# Shaping a nanobody against the sulfur carrier protein ThiS

This site on bacterial ThiS posed a mixed chemical problem: nonpolar side chains lay among glutamates and arginines, so a binder had to cover greasy surface without stranding charges away from water. All structures and binding effects were predicted by computation, and none was measured.

Target sequence: MQIVLNEEPRTFAAGATVADLVGTLGLGPRRIAVEVNRAVVPRAEYGSTVLHDGDTVEVIHFVGGG

Starting nanobody: EVQLVESGGGLVQPGGSLRLSCAASGGTIRNSIMGWFRQAPGKEREFVAAILVSEEETAYADSVKGRFTISADNSKNTAYLQMNSLKPEDTAVYYCAKRRGFRVEDWGQGTLVTVSS

Residues were numbered sequentially along each chain. Each candidate was made from, and compared with, the best design so far, called the reference. The mutations fell in the binding loops CDR1, CDR2 and CDR3.

## Candidate 1: L to M at position 52, G to Y at position 101

Binder L52 in CDR2 rested against target A33, V40 and F62, while the backbone of G101 in CDR3 hydrogen-bonded to target E35. The mutations were predicted to impair binding. No reliable bound structure emerged, leaving the cause unclear.

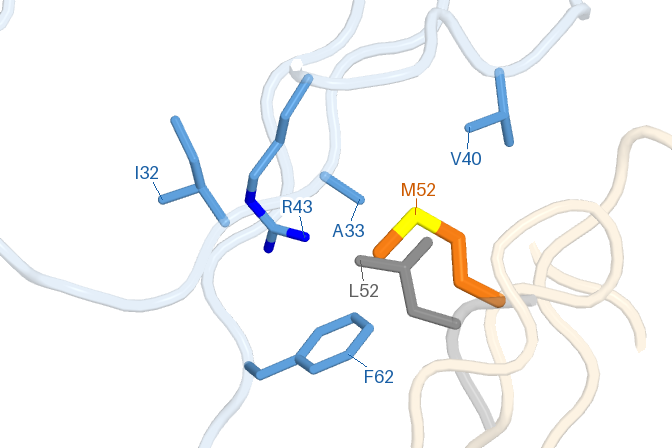
L to M at position 52, old side chain gray and new orange, with target I32, A33, V40, R43 and F62 in blue. These views use one predicted model apiece and draw its polar contacts as dashes; the discussion ignores those that don't recur across predictions.

## Candidate 2: R to S at position 30, E to A at position 57

Binder R30 in CDR1 formed a salt bridge with target E45; E57 in CDR2 formed one with target R43 and touched F62. The calculation disfavored this candidate. Its placement was uncertain, but removing both charged partners plausibly cost attraction.

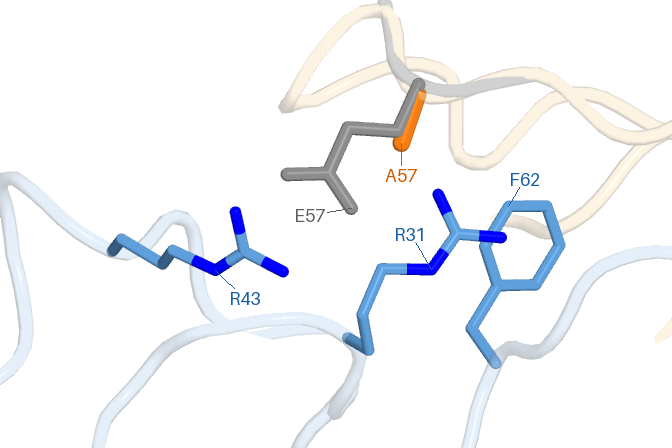
E to A at position 57, overlaid on the reference pose, with target R31, R43 and F62.

## Candidate 3: S to K at position 54, T to S at position 58

In CDR2, S54 lay against target P42, and T58 grazed target R31 and F62. This candidate was predicted to bind more weakly. Lysine may have been too long beside the proline, though no dependable structure showed this.

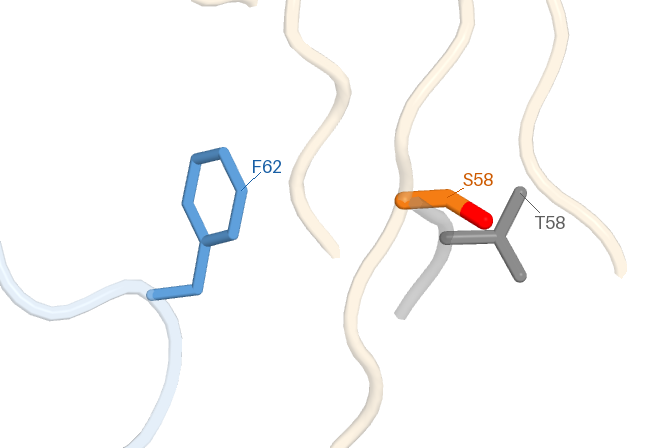
T to S at position 58, with target F62.

## Candidate 4: S to L at position 54, G to Y at position 101

Larger residues replaced binder S54, beside target P42, and binder G101, bonded to target E35. The result was less likely to bind, by the model. Crowding was a possible cause, but the geometry remained unresolved.

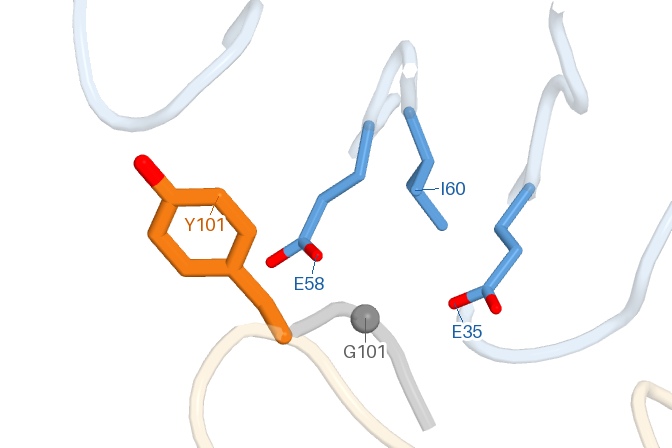
G to Y at position 101, overlaid on the reference pose, with target E35, E58 and I60.

## Candidate 5: S to L at position 32, E to L at position 55, T to P at position 58

Binder S32 and T58 only brushed the target, whereas binder E55 leaned on target R43 and hydrogen-bonded to its backbone. The mutations were predicted to diminish binding. No trustworthy complex resulted, though leucine's side chain could not have kept that bond.

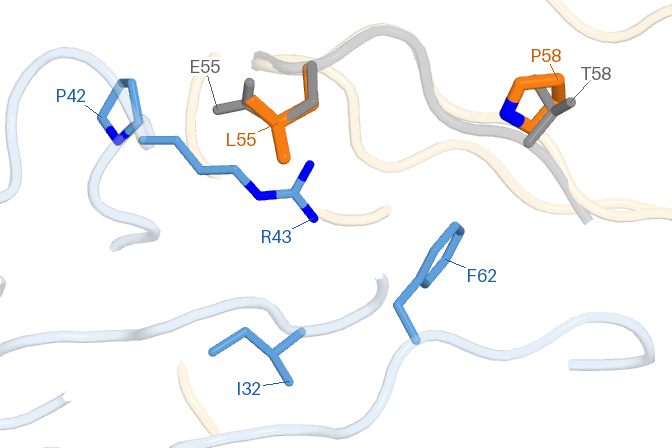
E to L at position 55 and T to P at position 58, overlaid on the reference pose, with target P42, R43 and F62.

## Candidate 6: N to R at position 31, E to F at position 57

Binder N31 in CDR1 held target V40 through packing and hydrogen bonds, and binder E57 contacted target R43 and F62. The pair was predicted to improve binding, and both mutations entered the reference.

Binder R31 kept the backbone-to-backbone bond with target V40 and added a salt bridge to E45. Binder F57 gave up the R43 bridge and lay against target R31 and F62, while binder A50 lost contact with F62. The new charge pair, the aromatic packing or both could have explained the gain.

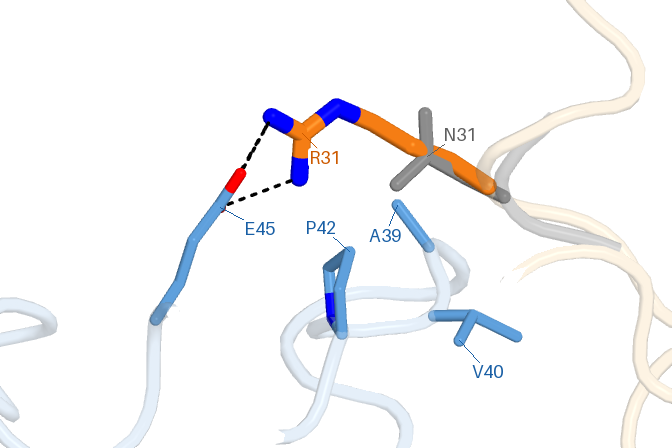
N to R at position 31, with target A39, V40, P42 and E45.

## Candidate 7: R to K at position 31, I to L at position 33

Binder R31 engaged target V40 and E45, and its CDR1 neighbor I33 touched target F62. This candidate was predicted to bind far more weakly and could not be placed reliably. Charge and hydrophobicity were conserved, suggesting that reach or shape mattered.

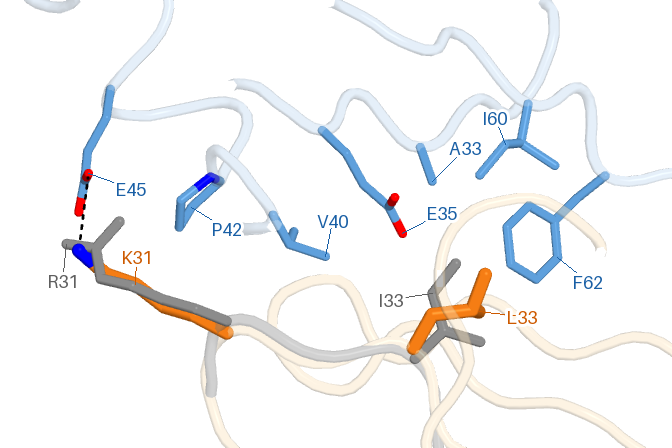
R to K at position 31 and I to L at position 33, with target V40, E45 and F62.

## Candidate 8: S to P at position 32, L to F at position 52, R to P at position 100

Binder S32 skimmed target V40, binder L52 covered the nonpolar patch, and R100 in CDR3 pressed against like-charged target R38. The calculation strongly disfavored the combination and gave no clear pose. The prolines may have distorted their loops, or phenylalanine overfilled the patch.

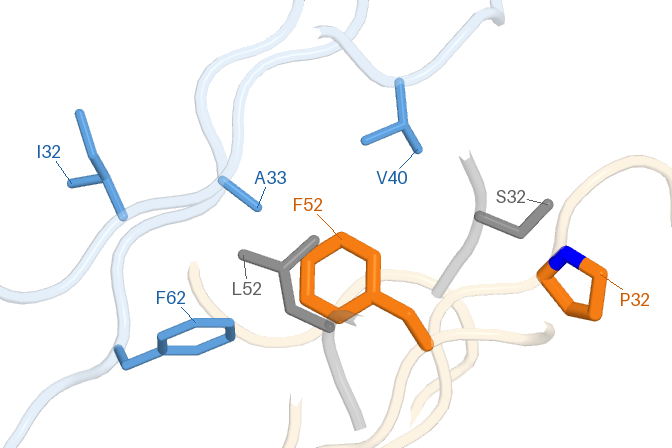
L to F at position 52 and S to P at position 32, with target A33, V40 and F62.

## Candidate 9: R to L at position 99, F to R at position 102

In CDR3, R99 scarcely reached target E35, and F102 rested on target I60. These mutations were predicted to boost binding and were carried forward. Binder L99 remained marginal, and R102 only grazed target E58, V59 and H61, so the contacts did not explain the gain.

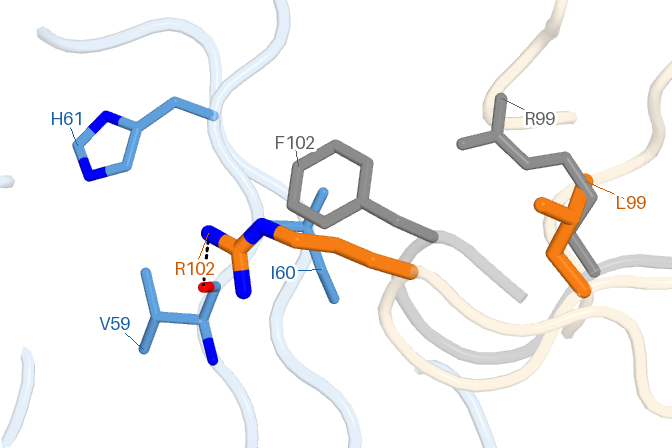
F to R at position 102 and R to L at position 99, with target V59, I60 and H61.

## Candidate 10: R to K at position 30, G to Q at position 101

Binder R30 paired with target E45, and binder G101 bonded to target E35. The candidate was less likely to bind, by the model. Binder Q101 kept the backbone bond and added packing against target E58, but K30 made no lasting contact. Losing the salt bridge probably outweighed the added packing.

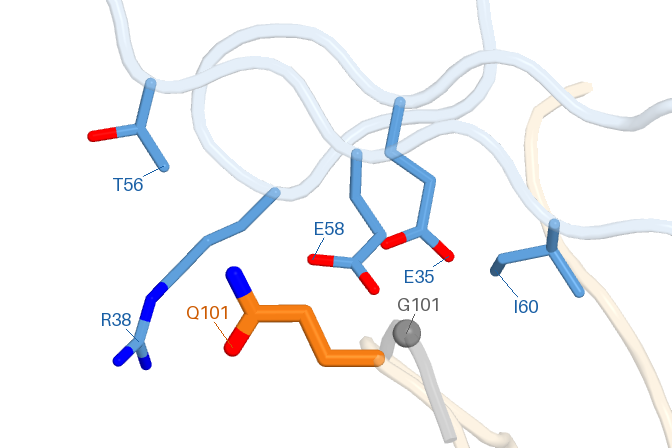
G to Q at position 101, with target E35, R38 and E58.

## Candidate 11: R to K at position 30, R to V at position 100, G to Q at position 101

Binder R30, R100 and G101 contacted target E45, R38 and E35, respectively. This combination was favored by the calculation and became the reference.

K30 and Q101 behaved as in candidate 10, so the comparison isolated position 100. Valine still touched target R38 but carried no positive charge, which probably relieved repulsion. Binder R102 also settled against target I60.

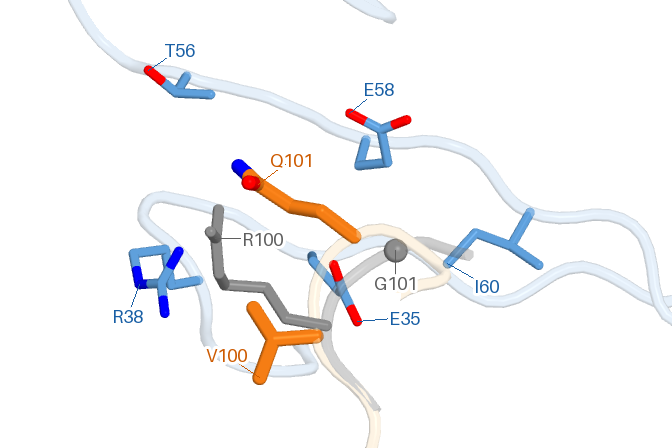
G to Q at position 101 and R to V at position 100, with target E35, R38 and E58.

## Candidate 12: I to L at position 51, L to G at position 52

Binder I51 hardly met target F62, while L52 spanned target A33, V40 and F62. The mutations were predicted to impair binding severely. Neither new residue held a steady contact, and binder I33 shifted from target F62 to V40. Glycine, lacking a side chain, probably left the patch poorly covered.

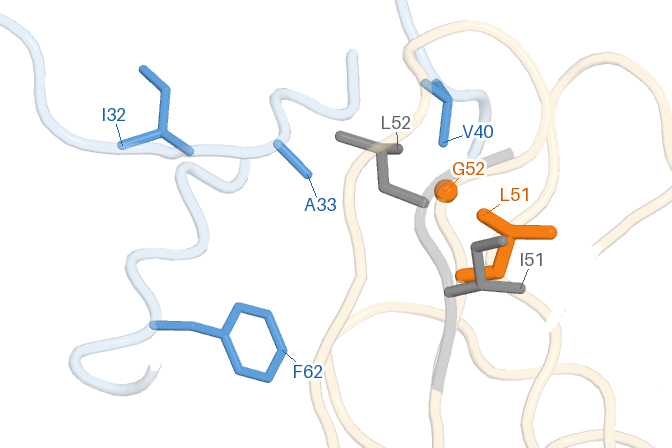
L to G at position 52 and I to L at position 51, with target A33, V40 and F62.

## Candidate 13: S to Q at position 54, R to I at position 102

Binder S54 touched target P42. Binder R102 by now formed a salt bridge with target E58, bonded to the V59 backbone and rested on I60. This candidate was predicted to bind much more weakly. Its pose was uncertain, but isoleucine's side chain could have supplied neither polar interaction.

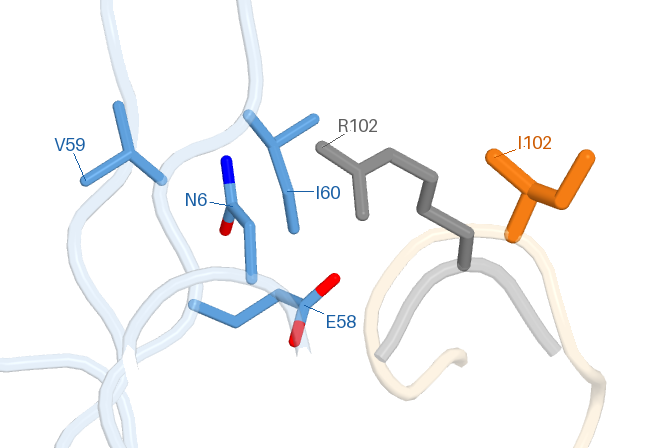
R to I at position 102, overlaid on the reference pose, with target E58, V59 and I60.

## Candidate 14: E to Y at position 55, T to Y at position 58

Binder E55 bonded to the backbone of target R43, and binder T58 now had a backbone hydrogen bond with target R31. The pair was strongly disfavored by the calculation. No credible arrangement emerged; the bulky rings may have disrupted these bonds.

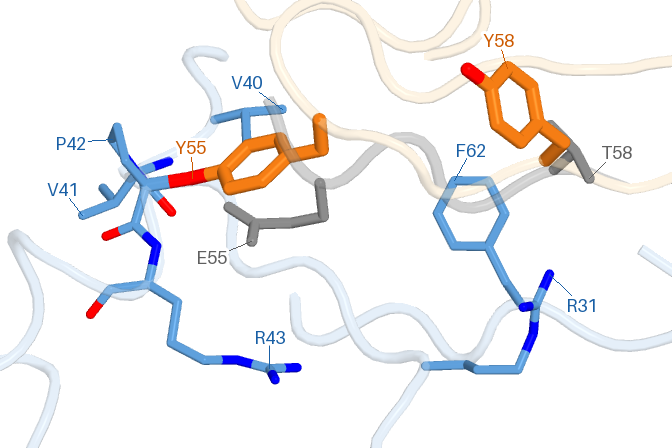
E to Y at position 55 and T to Y at position 58, with target R31, R43 and F62.

## Candidate 15: L to H at position 52, S to T at position 54

Binder L52 covered target A33, V40 and F62, and binder S54 met target P42. The mutations were predicted to diminish binding greatly. H52 no longer reached V40, and T54 only skimmed P42. Binder R31 also lost its backbone bond to V40, and binder E55 its packing on target R43, suggesting that a local misfit spread.

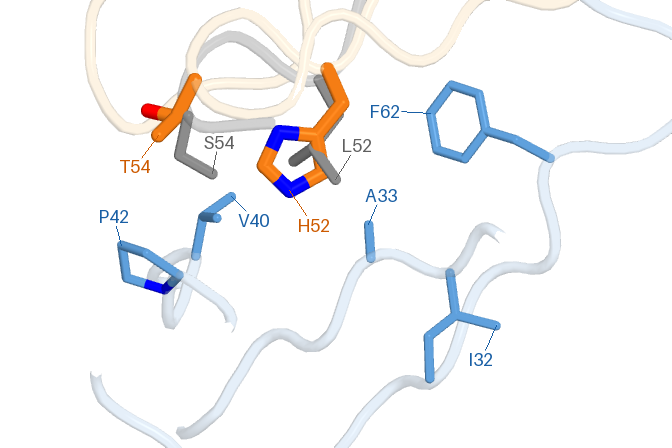
L to H at position 52 and S to T at position 54, with target A33, V40, P42 and F62.

## Candidate 16: R to K at position 31, F to R at position 57

Binder R31 contacted target V40, P42 and E45, while binder F57 lay against target R31 and F62. The candidate was far less likely to bind, by the model.

Binder K31 kept only the V40 backbone bond. Binder R57 hydrogen-bonded to the target backbone at R30, I32 and F62 but approached positively charged R43. That repulsion and the lost E45 bridge probably outweighed the gains, which included a salt bridge from binder E55 to target R43.

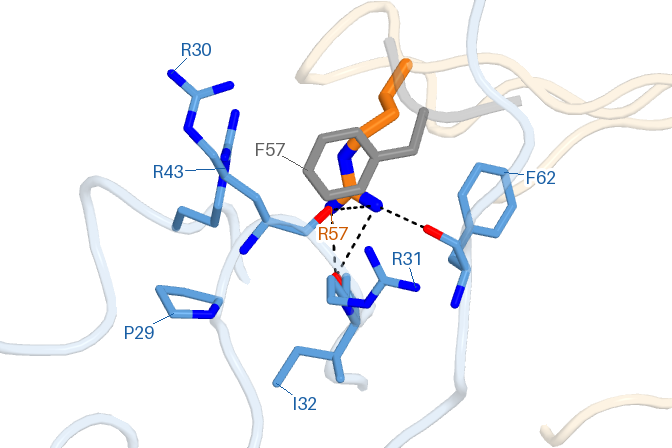
F to R at position 57, with target R30, R31, I32, R43 and F62.

## Candidate 17: S to M at position 32, E to F at position 55

Binder S32 brushed target V40, and binder E55 both touched and hydrogen-bonded to target R43. These mutations were predicted to impair binding sharply. M32 remained peripheral, while F55 kept the packing without the hydrogen bond, whose loss was a likely cause.

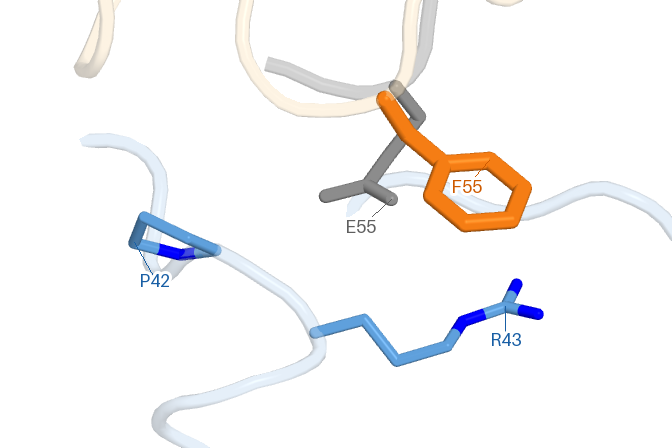
E to F at position 55, with target P42 and R43.

## The final design and its mutations

Candidate 11 was the best overall, predicted to bind far more tightly than the start. It carried K30, R31, F57, L99, V100, Q101 and R102, and its interface was modelled with confidence.

Final sequence: EVQLVESGGGLVQPGGSLRLSCAASGGTIKRSIMGWFRQAPGKEREFVAAILVSEEFTAYADSVKGRFTISADNSKNTAYLQMNSLKPEDTAVYYCAKLVQRRVEDWGQGTLVTVSS

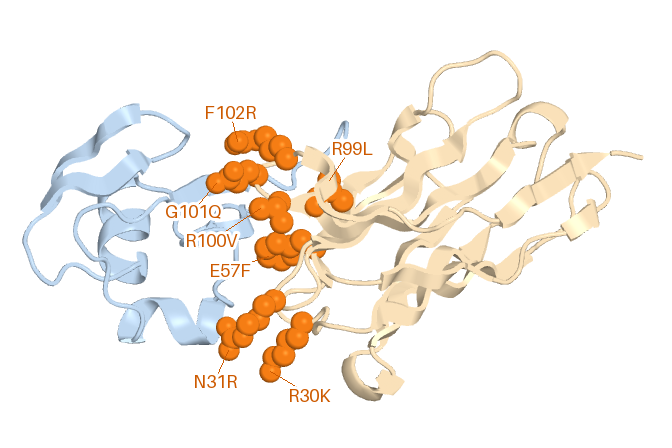
The final complex, with the target pale blue, the binder pale orange and side chains differing from the start as orange spheres.

## What ThiS asked of a binder

The predictions favored a nonpolar center, with binder I33, L52 and F57 gathered around target F62 and the leucine also covering A33 and V40. Around it they favored matched charges: binder R31 facing target E45, binder R102 facing target E58, and neutral V100 beside target R38. Small S54 fitted against target P42, and binder E55 hydrogen-bonded to the target backbone at R43. Backbone hydrogen bonds at binder positions 31, 58 and 101 added further anchoring.

The predictions argued against positive charge beside target R38 or R43, replacing binder L52, enlarging position 54, lysine at position 31, and leucine or aromatics at position 55. Because mutations came in groups, most of these warnings were inferences; the cleanest evidence favored valine over arginine at position 100.